Client: The target is NrdR, a transcriptional repressor from Chloroflexota, and this sequence may be just one domain of it: MQCPYCEATDDSRVIDTTRDNQGIRRRRECKVCGRRFNTWEKVTNVTPMLVKGNGEREAFDRDKLIRGIHIACAKRPIPAAGITGLVDQIETYLQQLNKDEVSSRIVGDMVVEGLKELDPIAYIRYAIVYLGLNNLTSVRDMLDSLLADQASAAKPQAKAPVQHHPYEPDHDAATGPDGSSQDEETIDPGTSSPDDPSS

My starting design is a 74-residue minibinder: NIIKYAAKLLQSDDIEIVIKGAKILIELAEKKAKKNGENIDDYLKAVLKMAAYPEGSEEYDEAYDEAEKELKDQ

A model of the two together, with the target as the first chain:
């Protein structure tokens, strides 16, 4: 780290640290010139560009995604933390892919799966838009399947094992580095293609 | 009005009623796509937005006008 006054490198000490949910602010004193300055430490992770079905690219927009989910969740008894938590999981997953581009379907699929756990009505509302963009027959099949599940109300047949979560997001990787070293290096999922996160 | 009816069904707490509303919206979208081959995205999004706002609100009325415009046969 370079002192902004005398340009000495790596010759400062931390004299104060303040932490909040936006990052870590540190007050530093240069050992060479004695002047004090502040630094900010924040997590800077890059999400890949999202490639839509028509080939267009857009950046991941957390607030846009939250707004879309909120519309589907209108008047539903879903805690706000449930929605932000789902979006956090999606954003963290995208950041960990370490890729330049991914299909936007990854995001939509994760939202649908997450809403299915949170509220089945919000799930339907979101899915009719999301699946309708690709295939109206798929939406009709989904709705018929849900009706069949309601009618069958019997003891659960041995449910098919849920295929992997949108990938076990590295329960062997830092899932929230609480500041302790989790020295399990995030296993590079391999050099798999962007459309298949090597999970 | 079929669009407003379907939007109201989507607001229900009863999943079977919500599914009924969803089927109506999908049927209307299929008819539009068959006729014009036009993009149905804005129609589906507009109706979902209607379900999110109170009837009589400005947001509801805007979404209804958008949904009707998208569904309307020119």
């Amino acid at each position: 780290m370079q002192c902004p006054y005398c340009e000495a490198t790596d010759d400062s000490r931390v004299i104060d640290t303040t932490r909040d949910n936006q990052g870590i602010r540190r007050r530093r004193e240069c050992k060479v010139c004695g002047r004090r300055f502040n630094t900010w430490e924040k997590v800077t992770n890059v999400t890949p560009m999202l490639v839509k079905g028509n080939g267009e690219r857009e950046a991941f927009d957390r607030d846009k995604l939250i707004r879309g989910i909120h519309i589907a969740c209108a008047k539903r008894p879903i805690p706000a933390a449930g929605i932000t938590g789902l979006v956090d999981q999606i954003e963290t997953y995208l950041q960990q892919l370490n890729k330049d581009e991914v299909s936007s379907r990854i995001v939509g699929d994760m939202v649908v799966e997450g809403l299915k756990e949170l509220d089945p009505i919000a799930y339907i509302r979101y899915a009719i838009v999301y699946l309708g963009l690709n295939n109206l027959t798929s939406v009709r099949d989904m709705l018929d399947s849900l009706l069949a599940d309601q009618a069958s109300a019997a003891k659960p047949q041995a449910k098919a094992p849920v295929q992997h979560h949108p990938y076990e997001p590295d329960h062997d990787a830092a899932t929230g580095p609480d500041g302790s070293s989790q020295d399990e290096e995030t296993i590079d999922p391999g050099t798999s293609s962007p459309d298949d996160p090597s999970s | 009005n079929i669009i407003k009816y379907a939007a109201k069904l989507l607001q229900s707490d009863d999943i079977e009623i919500v599914i009924k509303g969803a089927k109506i919206l999908i049927e209307l979208a299929e008819k539009k796509a068959k006729k014009n081959g036009e993009n149905i995205d804005d129609y589906l999004k507009a109706v979902l937005k209607m379900a999110a706002y109170p009837e009589g609100s400005e947001e509801y009325d805007e979404a209804y006008d958008e949904a009707e415009k998208e569904l309307k046969d020119q």

Where does it sit?

Consultant: On a mostly helical surface. The target offers a hydrophobic stretch that includes Ile121, Ile124, Ile128, Val129, Leu136 and Leu143, with the charged Arg76, Arg125, Arg140 and Asp144 alongside. Your binder meets it mainly with helices 2 and 3. All structures and binding changes here are computed predictions, not experimental observations.

Client: With that design as the baseline, what does Leu10His + Val18Ala + Ala52Thr do?

Consultant: Predicted binding is much weaker. In the baseline, Leu10 lies against target Ile128, Val18 against target Ile121 and Ile124, and Ala52 against target Ile71. The variant has no reliable pose, so I can only infer that shrinking or adding polarity to these hydrophobic contacts is costly.

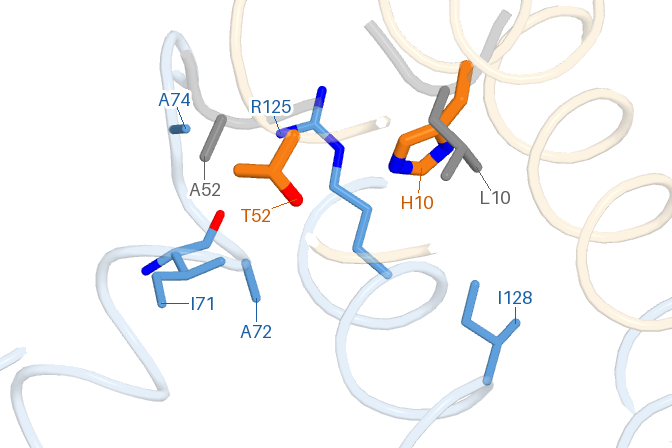
Ala52Thr and Leu10His laid onto the baseline pose near target Ile71, Arg125 and Ile128, with old side chains gray, new ones orange and target residues blue. Dashes in these pictures mark polar contacts in a single prediction; the discussion ignores those that don't recur across predictions.

Client: How about Gln11Asp + Ile15Leu + Ile26Arg + Leu48Gln?

Consultant: That is a poorer predicted binder. Asp11 gains salt bridges to target Lys75 and Arg125, but Leu15 loses target Ile121 and Gln150, and Arg26 puts a positive charge beside target Arg140. Gln48 hydrogen-bonds to the backbone of target Arg125, though it brings a polar group against target Ile71 and Val129. The pose shifts, and binder Glu30 loses its salt bridge to Arg140. The polar gains apparently fail to cover these costs.

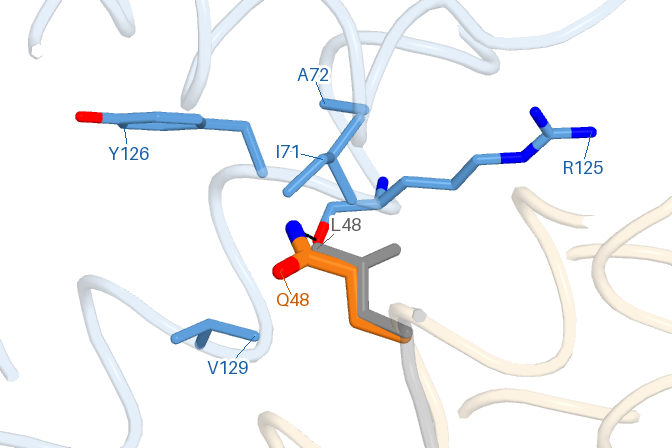
Leu48Gln with target Ile71, Arg125 and Val129.

Client: And Asp13Gly + Lys23Arg + Leu25Tyr + Ala52Leu?

Consultant: This step is predicted to weaken binding. Gly13 gives up the salt bridge to target Arg76, a plausible cause. Arg23 keeps the lysine's contacts with target Leu143 and Asp144, while Tyr25 finds no lasting partner. Leu52 adds target Arg125, but the binder's Lys45 and Leu48 lose some packing.

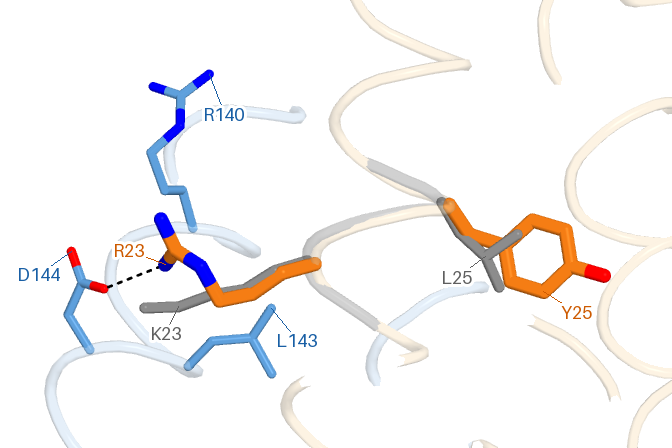
Lys23Arg and Leu25Tyr, with the old binder laid onto the new pose, near target Arg140, Leu143 and Asp144.

Client: What happens with Lys23Glu alone?

Consultant: Predicted binding is weaker. Lys23, on helix 2, rests on target Leu143 and forms a salt bridge with target Asp144. Glutamate loses both and puts one negative charge near another, so repulsion probably replaces attraction.

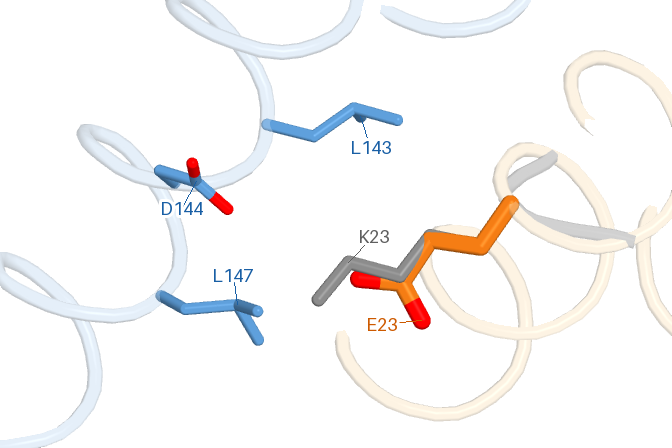
Lys23Glu beside target Leu143, Asp144 and Leu147.

Client: And Leu48Ile?

Consultant: It gives a better predicted binder and becomes the baseline. On helix 3, Leu48 touches target Ile71, Ala72, Arg125 and Val129. Isoleucine trades the first two for target Ile128, which binder Leu10 stops packing against. Branching closer to the backbone may fit this part of the target helix more snugly.

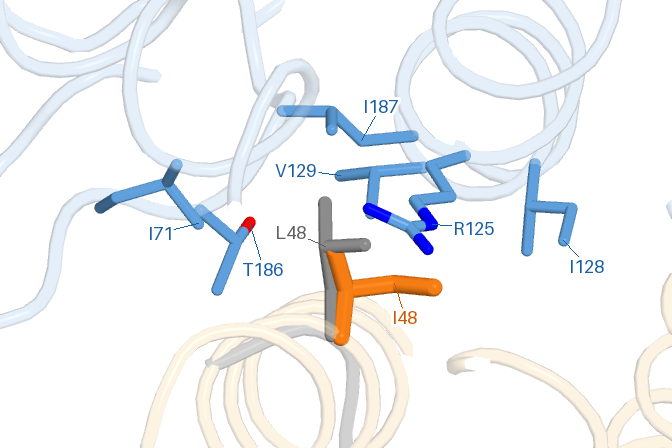
Leu48Ile, with the old binder laid onto the new pose, among target Ile71, Arg125, Ile128 and Val129.

Client: What about Leu10Phe + Ala29Lys + Ile40Val + Glu66His?

Consultant: Predicted binding becomes far weaker. Phe10 keeps the backbone hydrogen bond to target Arg125 and reaches target Ile128, and position 66 stays off the interface. Lys29 still touches target Leu136, now bringing a charge near it, while Val40 loses that leucine. Binder Ile48 also leaves target Val129. Helix 3 may be seated less well, but no single mutation can be blamed.

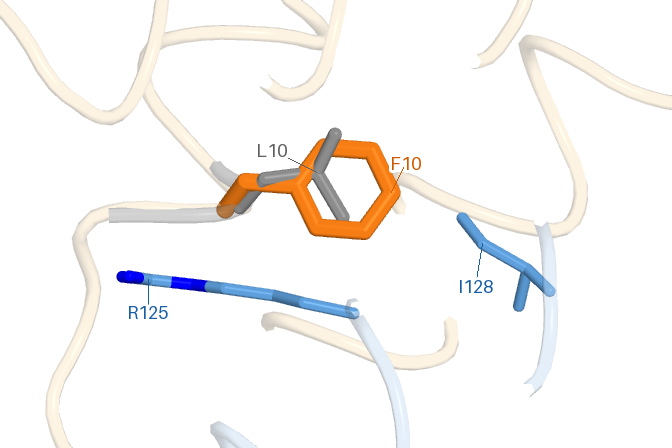
Leu10Phe next to target Arg125 and Ile128.

Client: How does Asp41Lys + Lys49Glu + Ala52Gly fare?

Consultant: It is a much poorer predicted binder, with no dependable pose. All three positions are on helix 3: in the baseline, Asp41 meets target Leu133, Ala52 meets target Ile71, and Lys49 only grazes the target. Two charge reversals and a helix-loosening glycine could each contribute.

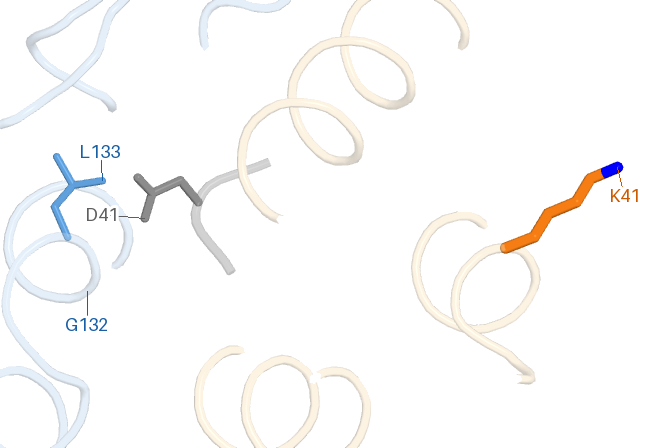
Asp41Lys laid onto the baseline pose by target Gly132 and Leu133.

Client: And Ala6Ile + Lys23Tyr + Asp41Asn?

Consultant: These are predicted to strengthen binding, and all three enter the baseline. Tyr23 replaces the salt bridge with hydrogen bonds to the side chain and backbone of target Asp144, and packs against target Leu147 as well as Leu143. A ring with a hydroxyl suits such a mixed surface. Asn41 keeps target Leu133 while shedding a charge, and Ile6 makes no stable contact. The tyrosine is a tempting explanation, but this step does not isolate it.

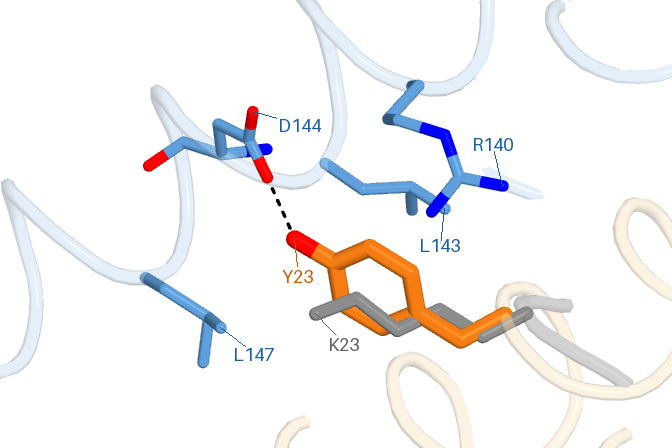
Lys23Tyr with target Leu143, Asp144 and Leu147.

Client: What does Ile48Met do?

Consultant: It makes predicted binding weaker. Methionine touches the same target residues, Arg125, Ile128 and Val129, although binder Leu25 loses Ile128. Since isoleucine also outdoes leucine here, I infer that its compact shape matters beyond hydrophobicity alone.

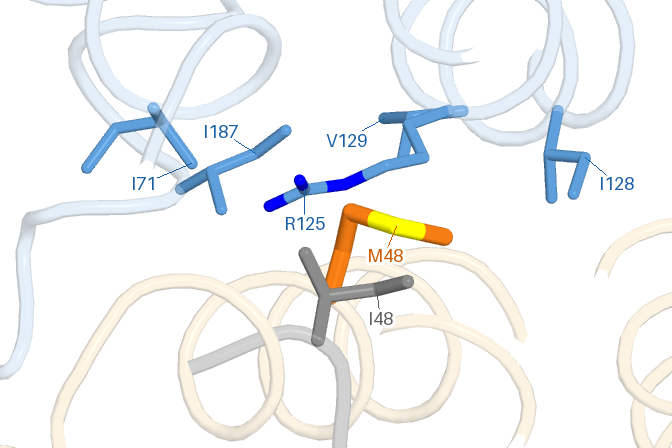
Ile48Met against target Arg125, Ile128 and Val129.

Client: How about Asp14Glu + Ile26Leu + Leu44Met + Lys45Arg?

Consultant: The result is a poorer predicted binder. Leu26 and Met44 both add contact with target Leu136, Arg45 stays on target Val129, and Glu14 still only brushes target Ile121. Binder Tyr23 gains a hydrogen bond to the backbone of target Leu143, but binder Ile48 loses target Ile128. Perhaps the longer side chains on helix 3 disturb that fit.

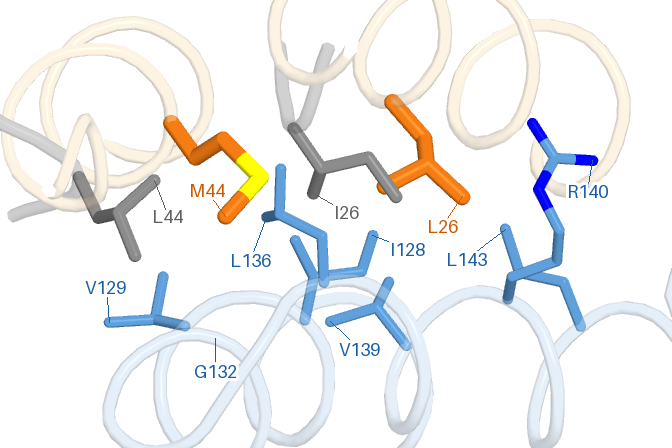
Ile26Leu and Leu44Met near target Ile128, Leu136, Val139 and Arg140.

Client: And Ile26Leu by itself?

Consultant: Predicted binding is essentially unchanged, so the baseline stays. Leucine keeps target Val139 and Arg140 and adds Leu136, while binder Ala22 loses target Ile128. This suggests that the previous step's loss involves its other mutations.

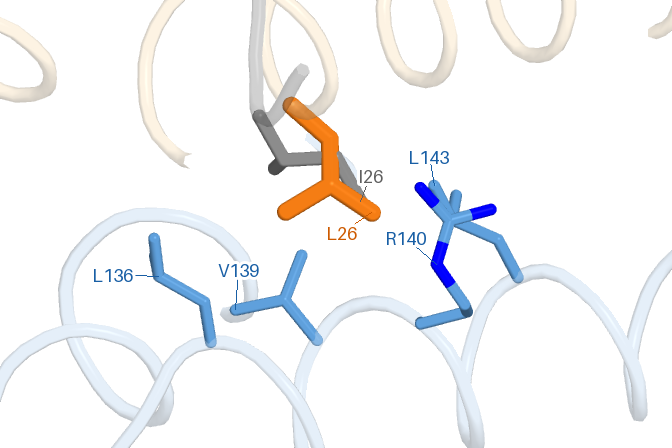
Ile26Leu with target Leu136, Val139 and Arg140.

Client: What about Glu16Val + Ala22Arg + Leu44Phe?

Consultant: That step is predicted to weaken binding greatly, and no credible pose emerges. In the baseline, Glu16 hardly meets the target, but Ala22 sits against target Ile128 and Leu143, and Leu44 also leans on Ile128. A long charged side chain and a bulky ring probably crowd this hydrophobic centre.

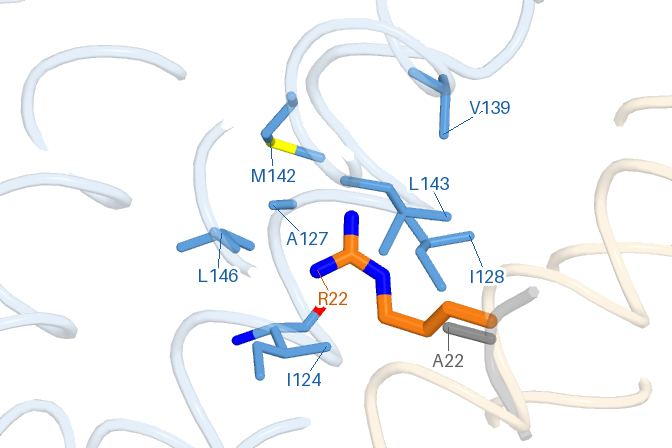
Ala22Arg among target Ile124, Ile128 and Leu143.

Client: And Val18Ile + Ala22Trp + Glu30Gln?

Consultant: Again predicted binding is far weaker, and the pose is uncertain. Ile18 adds bulk where valine meets target Ile121 and Ile124, and Gln30 cannot form a salt bridge with target Arg140. Tryptophan is vastly larger than Ala22. Both variants that enlarge position 22 lose the pose, hinting at little room there, though each carries other mutations.

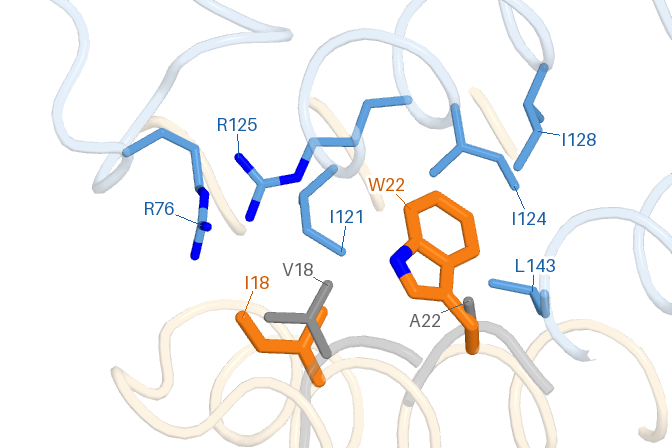
Ala22Trp and Val18Ile near target Ile121, Ile124, Ile128 and Leu143.

Client: How does Ile26Leu + Asn39Ser + Ile40Val + Tyr43Phe do?

Consultant: Predicted binding is stronger, and all four join the baseline. Leu26 again adds target Leu136, Val40 retains it this time, and binder Tyr23 gains the hydrogen bond to target Leu143's backbone. Ser39 and Phe43 have no persistent target contact. Ile26Leu alone is neutral, so the gain seems to need at least one of the others, but the contacts do not explain how.

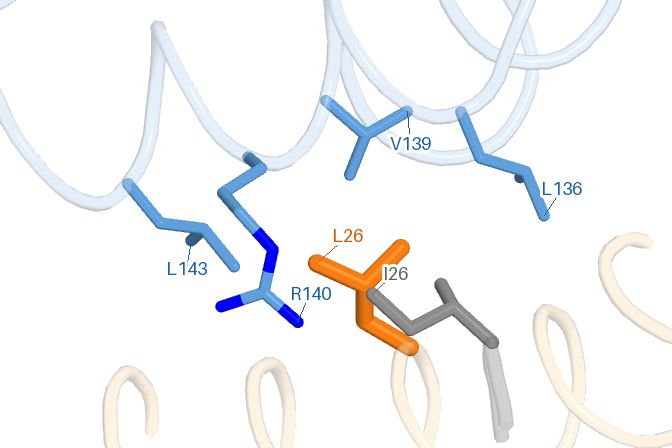
Ile26Leu beside target Leu136, Val139, Arg140 and Leu143.

Client: And Val18Tyr + Glu30Phe + Leu44Gln?

Consultant: This is a far poorer predicted binder. Tyr18 adds a hydrogen bond to target Arg125, but the pose shifts: binder Leu10 loses its backbone hydrogen bond to that arginine, and binder Ile15 leaves target Ile121 and Ile124. Phe30 forfeits the salt bridge to target Arg140, and Gln44 sets a polar group against target Ile128. The new contacts seem a poor exchange.

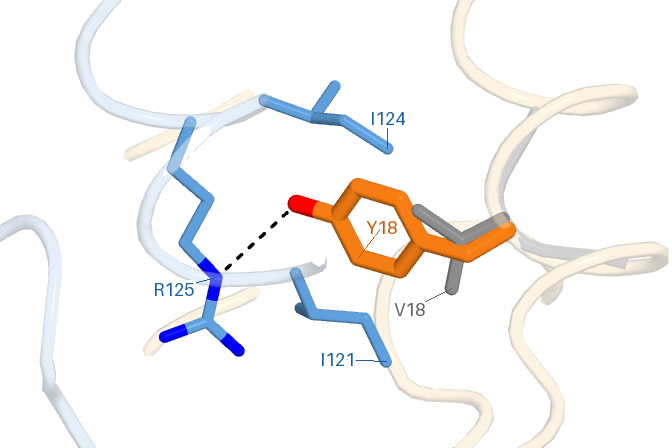
Val18Tyr, with the old binder laid onto the new pose, by target Ile121, Ile124 and Arg125.

Client: Which design comes out best overall?

Consultant: The one carrying Ala6Ile + Lys23Tyr + Ile26Leu + Asn39Ser + Ile40Val + Asp41Asn + Tyr43Phe + Leu48Ile. It is a far better predicted binder than the start, with a confidently modelled interface.

Its sequence is: NIIKYIAKLLQSDDIEIVIKGAYILLELAEKKAKKNGESVNDFLKAVIKMAAYPEGSEEYDEAYDEAEKELKDQ

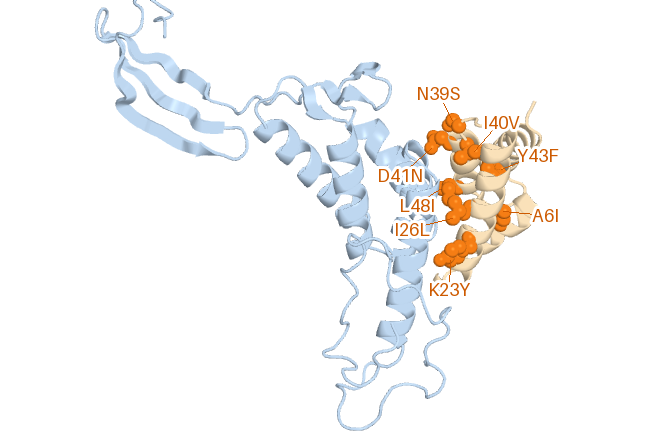
The final complex, with the target pale blue, the binder pale orange and side chains that differ from the start as orange spheres.

Client: So what does this target want from a binder?

Consultant: The predictions favor closely fitted hydrophobic side chains. On helix 2, that means Ile15 and Val18 against target Ile121 and Ile124, a small Ala22 against target Leu143, and leucine or isoleucine at 26 by target Val139. On helix 3, it means Leu44 against target Ile128, and isoleucine rather than leucine or methionine at 48, over target Arg125, Ile128 and Val129.

Around that core, they favor polar partners: the binder's Asp13 for target Arg76, Glu30 for target Arg140, Tyr23 for target Asp144, and the Leu10 backbone for target Arg125. They disfavor a negative charge at binder position 23. Less certainly, since these mutations come in groups, they argue against bulk at 18 or 22, a positive charge at 26, polar side chains at 44 or 48, and giving up the salt bridges at 13 and 30.